The surface that the binder covered on its target, a UTRA domain-containing protein from Micrococcales, consisted mainly of an N-terminal strand, the acidic loop after it and a neighbouring hydrophobic patch. All structures and effects on binding described here were computed, and are presumably reasonable guesses rather than measurements.

Target sequence: MVRRENWYFADDEPMQQGVTYIPSEVAEGTPLADSADMGKGSLYARFADRGYVIASIREEVSARMPGPDEARRLHIPDGIPVLEVLHTGIDTAGRPFEVTRFVMRADYNAVQYTMPINEEGAK

Starting binder sequence: MLSEEELIEIVRRYVGEPDDIIVFVEIEADEGEDEDIYIYNFELERNGEPYPVTIIEIIVKDKKTGKVRRFIILSKEEKR

Computed backbone of the complex, before any changes:
Amino acid sequence: MVRRENWYFADDEPMQQGVTYIPSEVAEGTPLADSADMGKGSLYARFADRGYVIASIREEVSARMPGPDEARRLHIPDGIPVLEVLHTGIDTAGRPFEVTRFVMRADYNAVQYTMPINEEGAK
Amino acid sequence: MLSEEELIEIVRRYVGEPDDIIVFVEIEADEGEDEDIYIYNFELERNGEPYPVTIIEIIVKDKKTGKVRRFIILSKEEKR
């Protein structure tokens, strides 16, 4: 596994940090910029080019108070929590292939989901 | 566009160590009416090993207000 770290800033203020783990065999041919996409679409496209197909995404979202290092690096004021998102890209065999842990300042971020609903083939 | 001095400051603040040597390799630019995107690809040399770093700068321009917002993404890779 290779570890990639992304820091996200808006108008010079840190908003979130993400740590992505990907298999070593695909990391060398995948530019750092493709890992920066928070939805991971660019990263997954590069995986598909090499025969590694992500079939689903699992996200676990939790809230907690930041540790001292997180508060310092993300400029988090006292009393402000973080959202922690564990994002997992799951391949066609049902195996975890890519894992990203996001830590987001709760005062600057929200997570939003839109899930299609089909009456004939309800998912 | 970020200057070389601004890029070095960002790298040193968030990813660099005191003995790192910073080498700039490539800048990619895509400038438009509503946004400019700059990708700065470079590497640190740490104990003789290359250590790639990418900075993505996105400048969003609002024509109605003249306001500009800047987003920066700093990406690095650690080998295991």
């Amino acid at each position: 596994m290779v570890r990639r770290e992304n820091w996200y800033f808006a108008d010079d203020e840190p908003m979130q940090q993400g740590v992505t783990y990907i298999p070593s065999e695909v990391a060398e041919g995948t530019p750092l910029a493709d890992s920066a996409d928070m939805g991971k679409g660019s990263l997954y496209a590069r995986f598909a080019d090499r025969g590694y197909v992500i079939a689903s995404i699992r996200e676990e979202v939790s809230a907690r108070m930041p540790g001292p290092d997180e508060a310092r690096r993300l400029h988090i004021p006292d009393g402000i929590p973080v959202l922690e998102v564990l994002h997992t890209g799951i391949d066609t065999a049902g195996r975890p292939f890519e894992v990203t842990r996001f830590v987001m300042r709760a005062d600057y971020n929200a997570v939003q989901y839109t899930m299609p609903i089909n009456e004939e083939g309800a998912k | 566009m970020l200057s070389e001095e601004e890029l070095i400051e960002i790298v040193r603040r968030y990813v660099g160590e005191p003995d790192d040597i910073i080498v700039f390799v490539e800048i990619e630019a895509d400038e438009g009416e509503d946004e400019d995107i700059y990708i700065y690809n470079f590497e640190l040399e740490r104990n003789g090993e290359p250590y790639p770093v990418t900075i993505i700068e996105i400048i969003v321009k609002d024509k109605k207000t003249g306001k500009v917002r800047r987003f920066i993404i700093l990406s690095k890779e650690e080998k295991r």

The binder's fourth strand paired with the target through backbone hydrogen bonds, from binder R70, I72, L74, K76 and E78 to target D11, F9, W7, E5 and R3, respectively. Binder R69 and R70 formed salt bridges with target D11 and D12, while binder K76, E77 and E78 did so with target E5, R4 and R3. Y14, on the binder's first helix, lay against target F9, and T54 and I56, on its third strand, rested on target L32 and A33. Each round edited the baseline, the best binder so far.

In round 1 the binder received R69->Q, L74->T and E78->D, and its predicted affinity fell sharply. No reliable pose emerged. The edits removed the charge facing target D11, shrank the hydrophobic side chain on target W7 and shortened the acid reaching target R3, and any of these could have mattered.

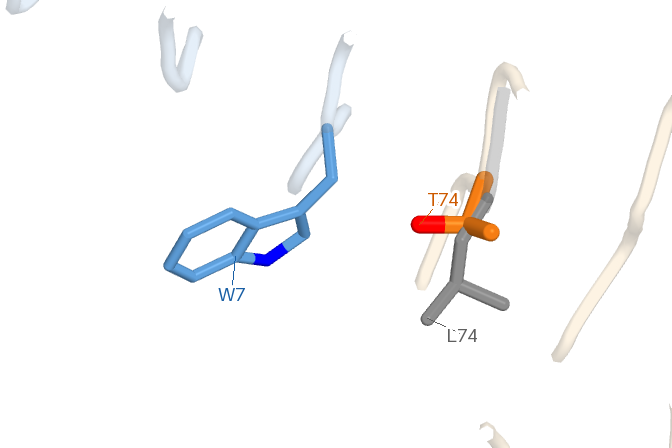
L74->T beside target W7, with the old side chain in gray, the new one in orange and target residues in blue. Dashes in these pictures mark polar contacts in a single prediction; the description keeps to bonds found in a majority of the models.

Round 2 tested Y14->F, R70->T and I73->V, which were predicted to come out far behind the baseline. The complex could not be modelled with confidence. Threonine could not replace arginine's salt bridge to target D12, and the other edits trimmed side chains lying against target F9 and Y8.

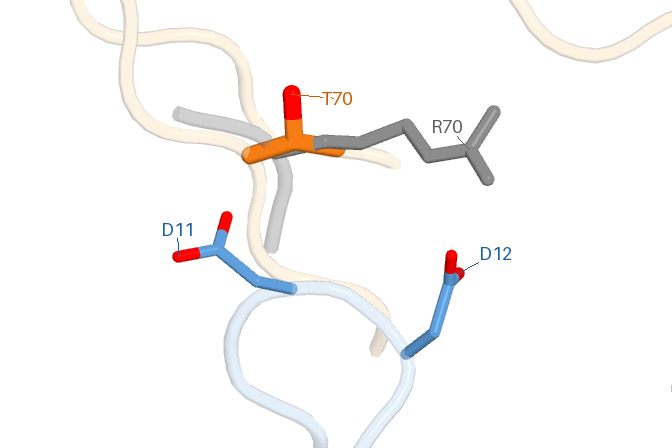
R70->T with target D11 and D12.

Introducing I56->K, S75->D and E78->D in round 3 gave a decline in predicted binding. Binder K56 lost isoleucine's contact with target A33, while D75 lay against target N6, L32 and A36 without serine's hydrogen bond to N6. Binder D78 still bridged to target R3, so placing charges at the hydrophobic patch seemed the likelier cost.

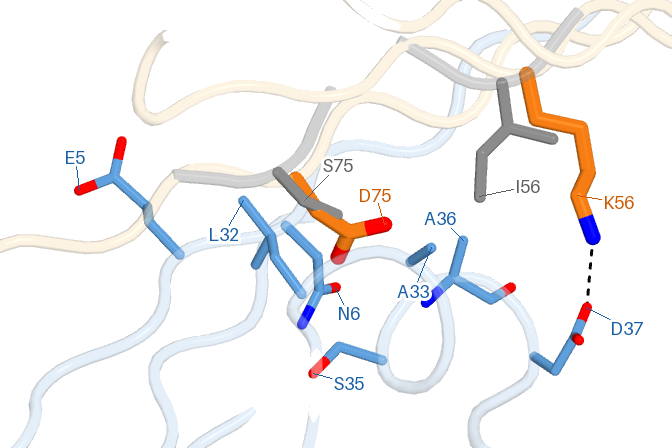
S75->D and I56->K near target N6, L32, A33 and A36.

After R13->L, R69->K and K76->R in round 4, the computed affinity was much lower. Binder R13 had made no lasting target contact, and the other edits preserved the positive charges facing target D11 and E5. With no dependable pose, the cause remained unclear.

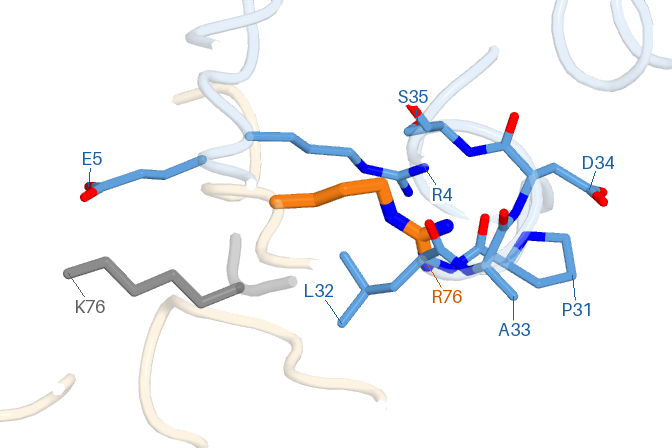
K76->R near target R4 and E5, with the variant laid onto the earlier design's pose.

Compared with the baseline, the round 5 binder, carrying V68->I, R69->H and R70->Q, showed a loss of predicted affinity. Binder I68 only grazed target D11, H69 offered it a hydrogen bond in place of a salt bridge, and Q70 kept the backbone pairing but lost the bridge to target D12. Binder R13 picked up D12, apparently too little compensation, and contacts with target A33 and E5 also lapsed.

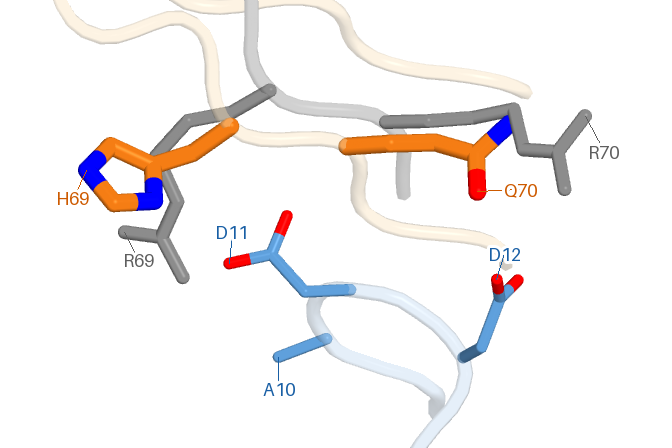
R70->Q and R69->H beside target A10, D11 and D12.

When E33->P, R69->K and F71->L were made in round 6, modelled recognition of the target deteriorated greatly. No convincing pose was found. Binder E33 lay in a loop without steady target contact, whereas F71 had covered target A10. Lysine may have been a poor substitute at target D11, since it lacks arginine's broad, hydrogen-bonding guanidinium group.

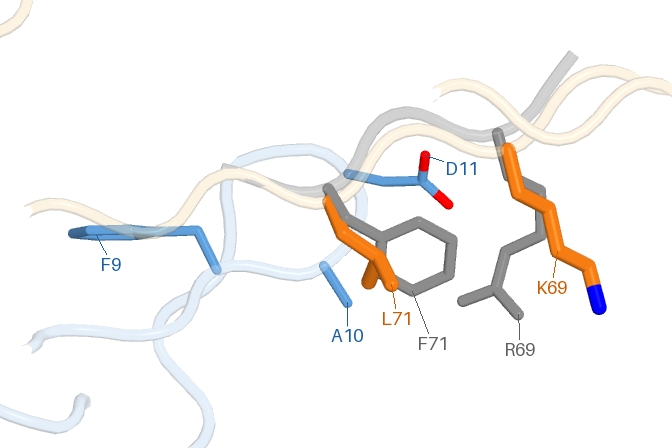
F71->L and R69->K with target F9, A10 and D11.

Round 7 modified the binder through F71->M, I73->V and L74->F, and predicted affinity dropped steeply. The original side chains had met target A10, Y8 and W7. All the replacements were hydrophobic, yet the pose became uncertain, suggesting that shape mattered somewhere along this stretch.

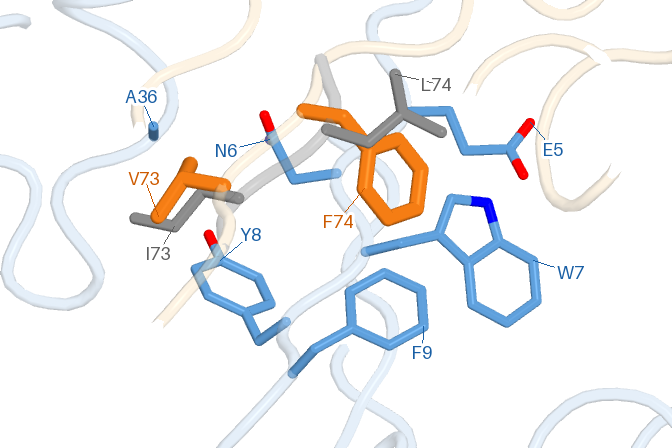
I73->V and L74->F near target W7, Y8 and F9, with the variant laid onto the earlier design's pose.

Tested in round 8, I10->L, V25->E and I72->V came out ahead of the baseline in predicted binding. On the binder's helix, L10 reached target F9, which I10 had not steadily touched. Binder V72 kept its backbone bonds and packing with F9, while E25, on the first strand, made no steady target contact. Binder Y14 added packing on target W7 and a hydrogen bond to the backbone of target R73, and binder R69 settled against target D11. The helix may have fitted better over the aromatic rings, though no single edit could be credited. All three were carried into the new baseline.

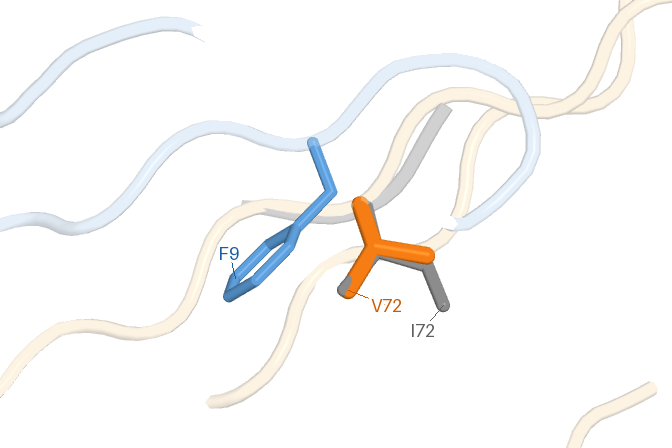
I72->V beside target F9.

Introducing I39->L, T54->Q and E77->K in round 9 brought a large decline in predicted binding. The binder could not be placed reliably. Its I39, on the second strand, had only brushed target A33, but glutamine put a longer polar group by target L32, and lysine reversed the charge paired with target R4, plausibly causing repulsion.

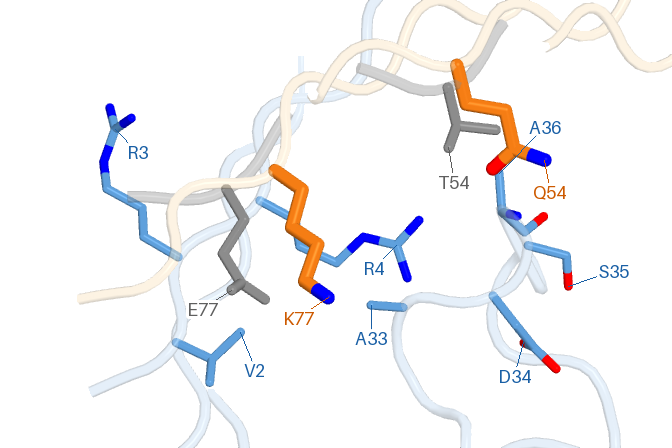
E77->K and T54->Q near target V2, R4 and A33.

After Y14->K, K76->M and E78->P in round 10, the expected affinity was far lower. No trustworthy pose remained. The edits removed the ring lying on target W7 and F9 and the charges facing target E5 and R3. Proline also lacks the amide hydrogen used in strand pairing.

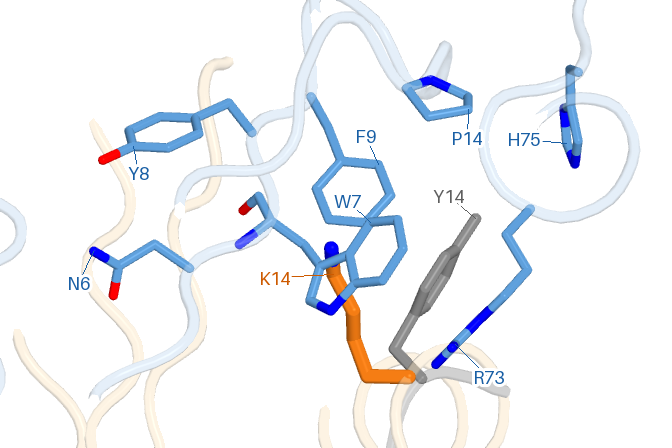
Y14->K near target W7, F9 and R73, with the variant laid onto the earlier design's pose.

Relative to the baseline, Y14->L, F71->I and V72->I in round 11 showed a large loss of computed affinity. Binder L14 retained target W7 but lost F9 and R73, and binder I71 no longer covered target A10. Binder I72 still paired with target F9, but L10 slipped off that ring and R69 lost its bridge to target D11. Removing two aromatic side chains probably loosened the fit.

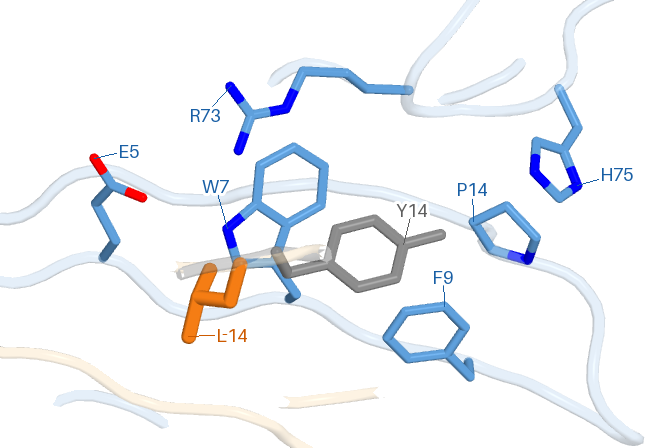
Y14->L near target W7, F9 and R73.

With L10->I, Y14->A and E77->D in round 12, predicted recognition deteriorated severely. Binder I10 scarcely reached target F9, and A14 touched target W7 and F9 but lost R73. Binder D77 preserved the bridge to target R4, although those to target D12 and E5 disappeared. New contacts with target L32, A33 and A36 apparently could not offset these losses.

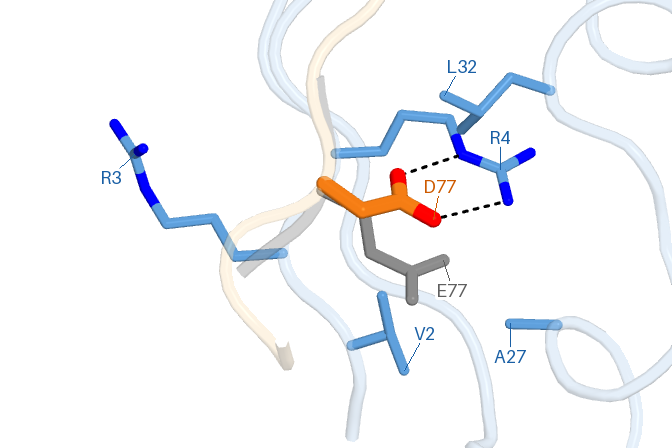
E77->D with target V2, R4 and L32.

Round 13 altered the binder through R69->K, R70->L and K76->L, and its modelled affinity fell a long way. No pose was well supported. The two leucines removed the charges that had paired with target D12 and E5, leaving the acidic loop with neither of its arginine partners.

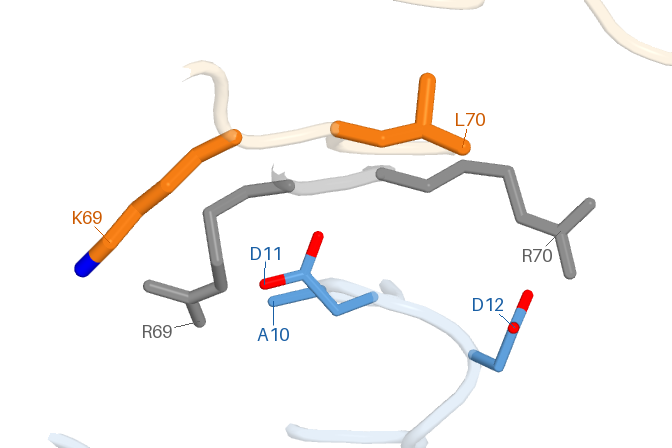
R70->L and R69->K beside target D11 and D12.

When P52->A, R70->Q and E78->I were tested in round 14, they were predicted to finish well behind the baseline. Binder A52, like the proline, merely skimmed target L32. Binder Q70 lost the bridge to target D12, and I78 lost both backbone pairing and the salt bridge with target R3. Weakening both ends of the paired strand was the likely cost.

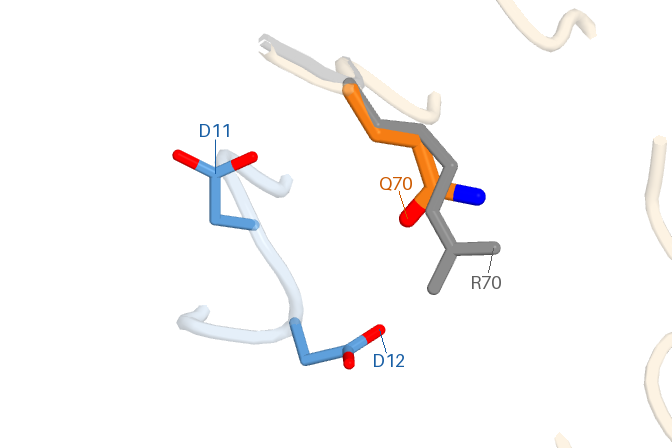
R70->Q with target D11 and D12.

Introducing V53->M, R70->Y and V72->S in round 15 produced a steep decline in expected binding. The pose was too uncertain to interpret. Binder V53 had been marginal at target L32, but tyrosine removed the charge facing target D12, and serine offered little hydrophobic surface to target F9.

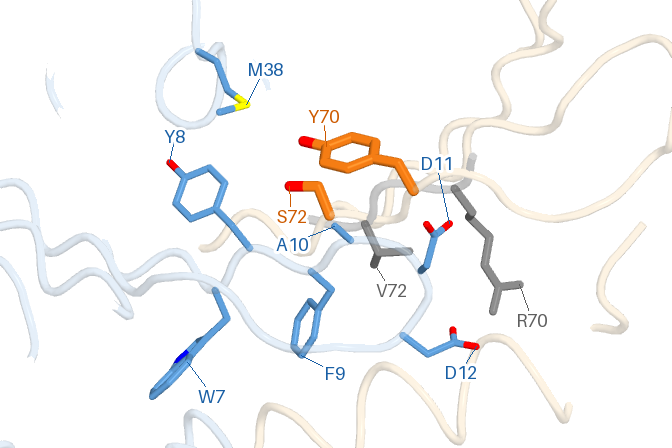
R70->Y and V72->S near target F9, D11 and D12, with the variant laid onto the earlier design's pose.

After R70->Y, V72->F and R80->E in round 16, predicted affinity was much lower. Binder Y70 and F72 kept their backbone bonds, and F72 touched target D11 as well as F9, but the bridges to target D12 and E5 were gone. Binder E80 traded packing on target Y21 for backbone pairing with target M1. Extra bulk and longer pairing evidently did not make up the difference.

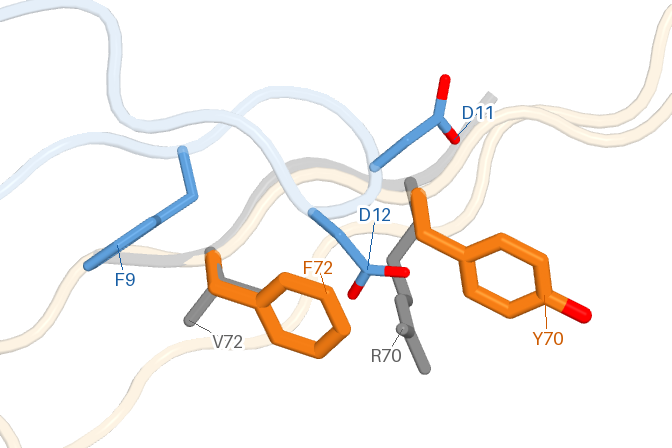
R70->Y and V72->F with target F9, D11 and D12.

Against the baseline, the round 17 binder, carrying D19->G, T54->V and R80->H, showed a gain in predicted affinity. Valine replaced threonine's hydroxyl with a methyl group and packed on target A33 as well as L32, which binder S75 and E77 now also contacted. Binder H80 kept target Y21 while adding backbone pairing and packing with target M1. Binder G19, in a loop, made no steady target contact. Either improved site might have explained the gain, which came despite binder K76 losing its bridge to target E5. All three edits joined the baseline.

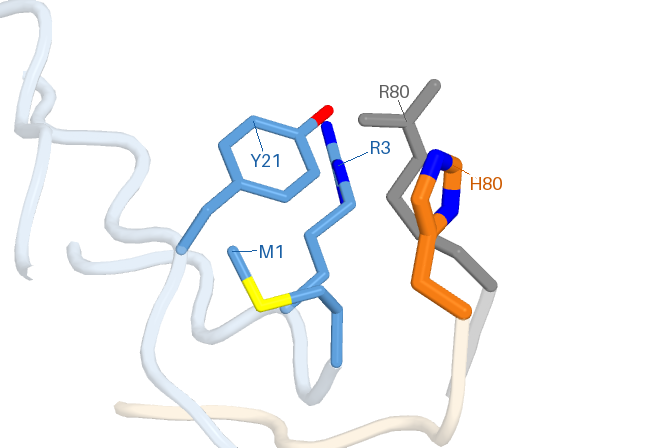
R80->H with target M1, R3 and Y21.

Once D30->N, R69->Y and E78->K were made in round 18, modelled recognition deteriorated. Binder position 30 had no steady target contact before or after. Binder Y69 hardly met target D11, K78 kept only its backbone pairing with target R3, and H80 left target Y21. The two lost salt bridges offered the simplest explanation.

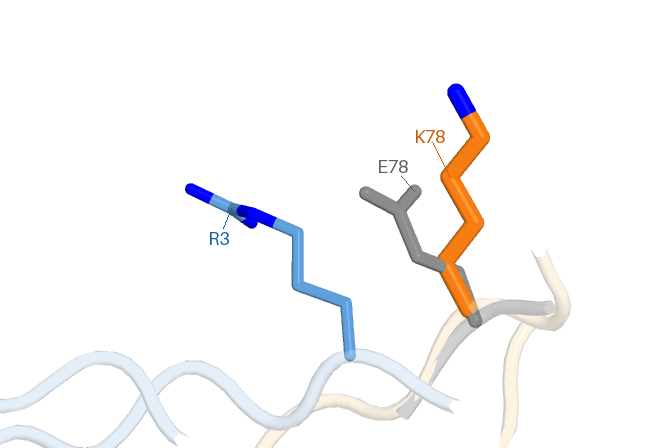
E78->K beside target R3.

In round 19 the binder took on D30->V, P52->F and K79->E, and its predicted affinity fell. Binder V30 remained without steady target contact, F52 only brushed target L32, and E79 lightly touched target V2 and S24 in addition to M1. These contacts did not explain the decline.

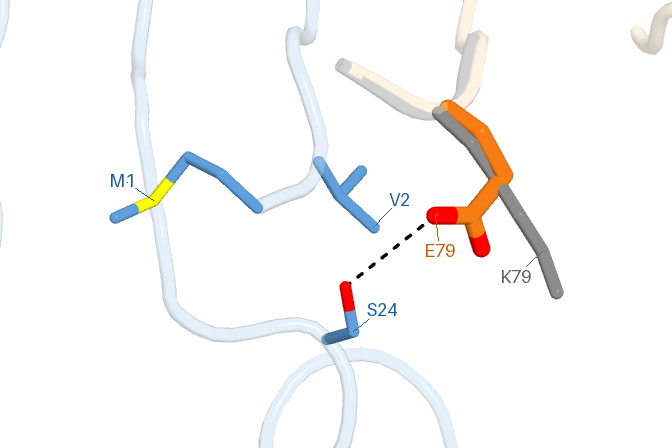
K79->E near target M1, V2 and S24.

The best design overall was that of round 17, combining I10->L, V25->E and I72->V with D19->G, T54->V and R80->H. It was predicted to bind far better than the starting binder, with a confidently modelled interface.

Final binder sequence: MLSEEELIELVRRYVGEPGDIIVFEEIEADEGEDEDIYIYNFELERNGEPYPVVIIEIIVKDKKTGKVRRFVILSKEEKH

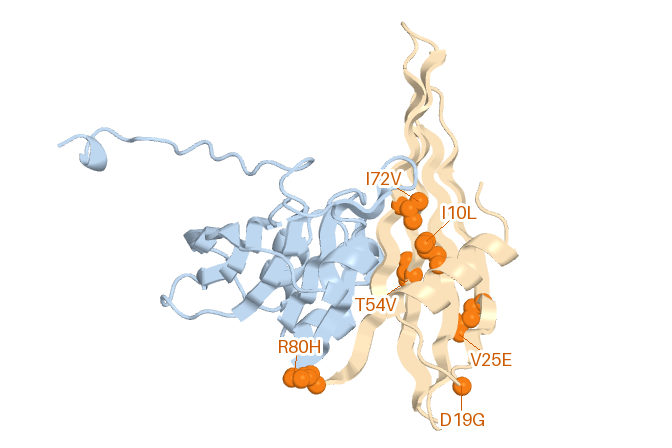
The final complex, with the target in pale blue, the binder in pale orange and the side chains that differ from the start as orange spheres.

Because edits came in groups, the preferences at individual positions remained inferences. The predictions favored a binder strand paired along the target from M1 to D11, with complementary charges near its ends: arginines at binder positions 69 and 70 for target D11 and D12, and glutamates at 77 and 78 for target R4 and R3. Every variant that replaced one of these was predicted to bind worse, even when the charge was kept. Binder K76 stayed for the whole run, but its salt bridge appeared dispensable.

Between the charged ends, the predictions favored closely fitted hydrophobic side chains: binder F71 on target A10, I73 on target Y8, L74 on target W7, and the compact V72 together with L10 on target F9. Tyrosine at binder position 14 supplied both a ring for target W7 and F9 and hydrogen bonding to target R73. At the target's L32 and A33 patch, the favored design used nonpolar I39, V54 and I56 beside a small, neutral S75, while its H80 covered target M1 and Y21. The predictions argued against neutralizing or reversing the end charges, putting charged or long polar groups on the hydrophobic patch, removing the aromatic rings at binder positions 14 and 71, and placing proline in the paired strand.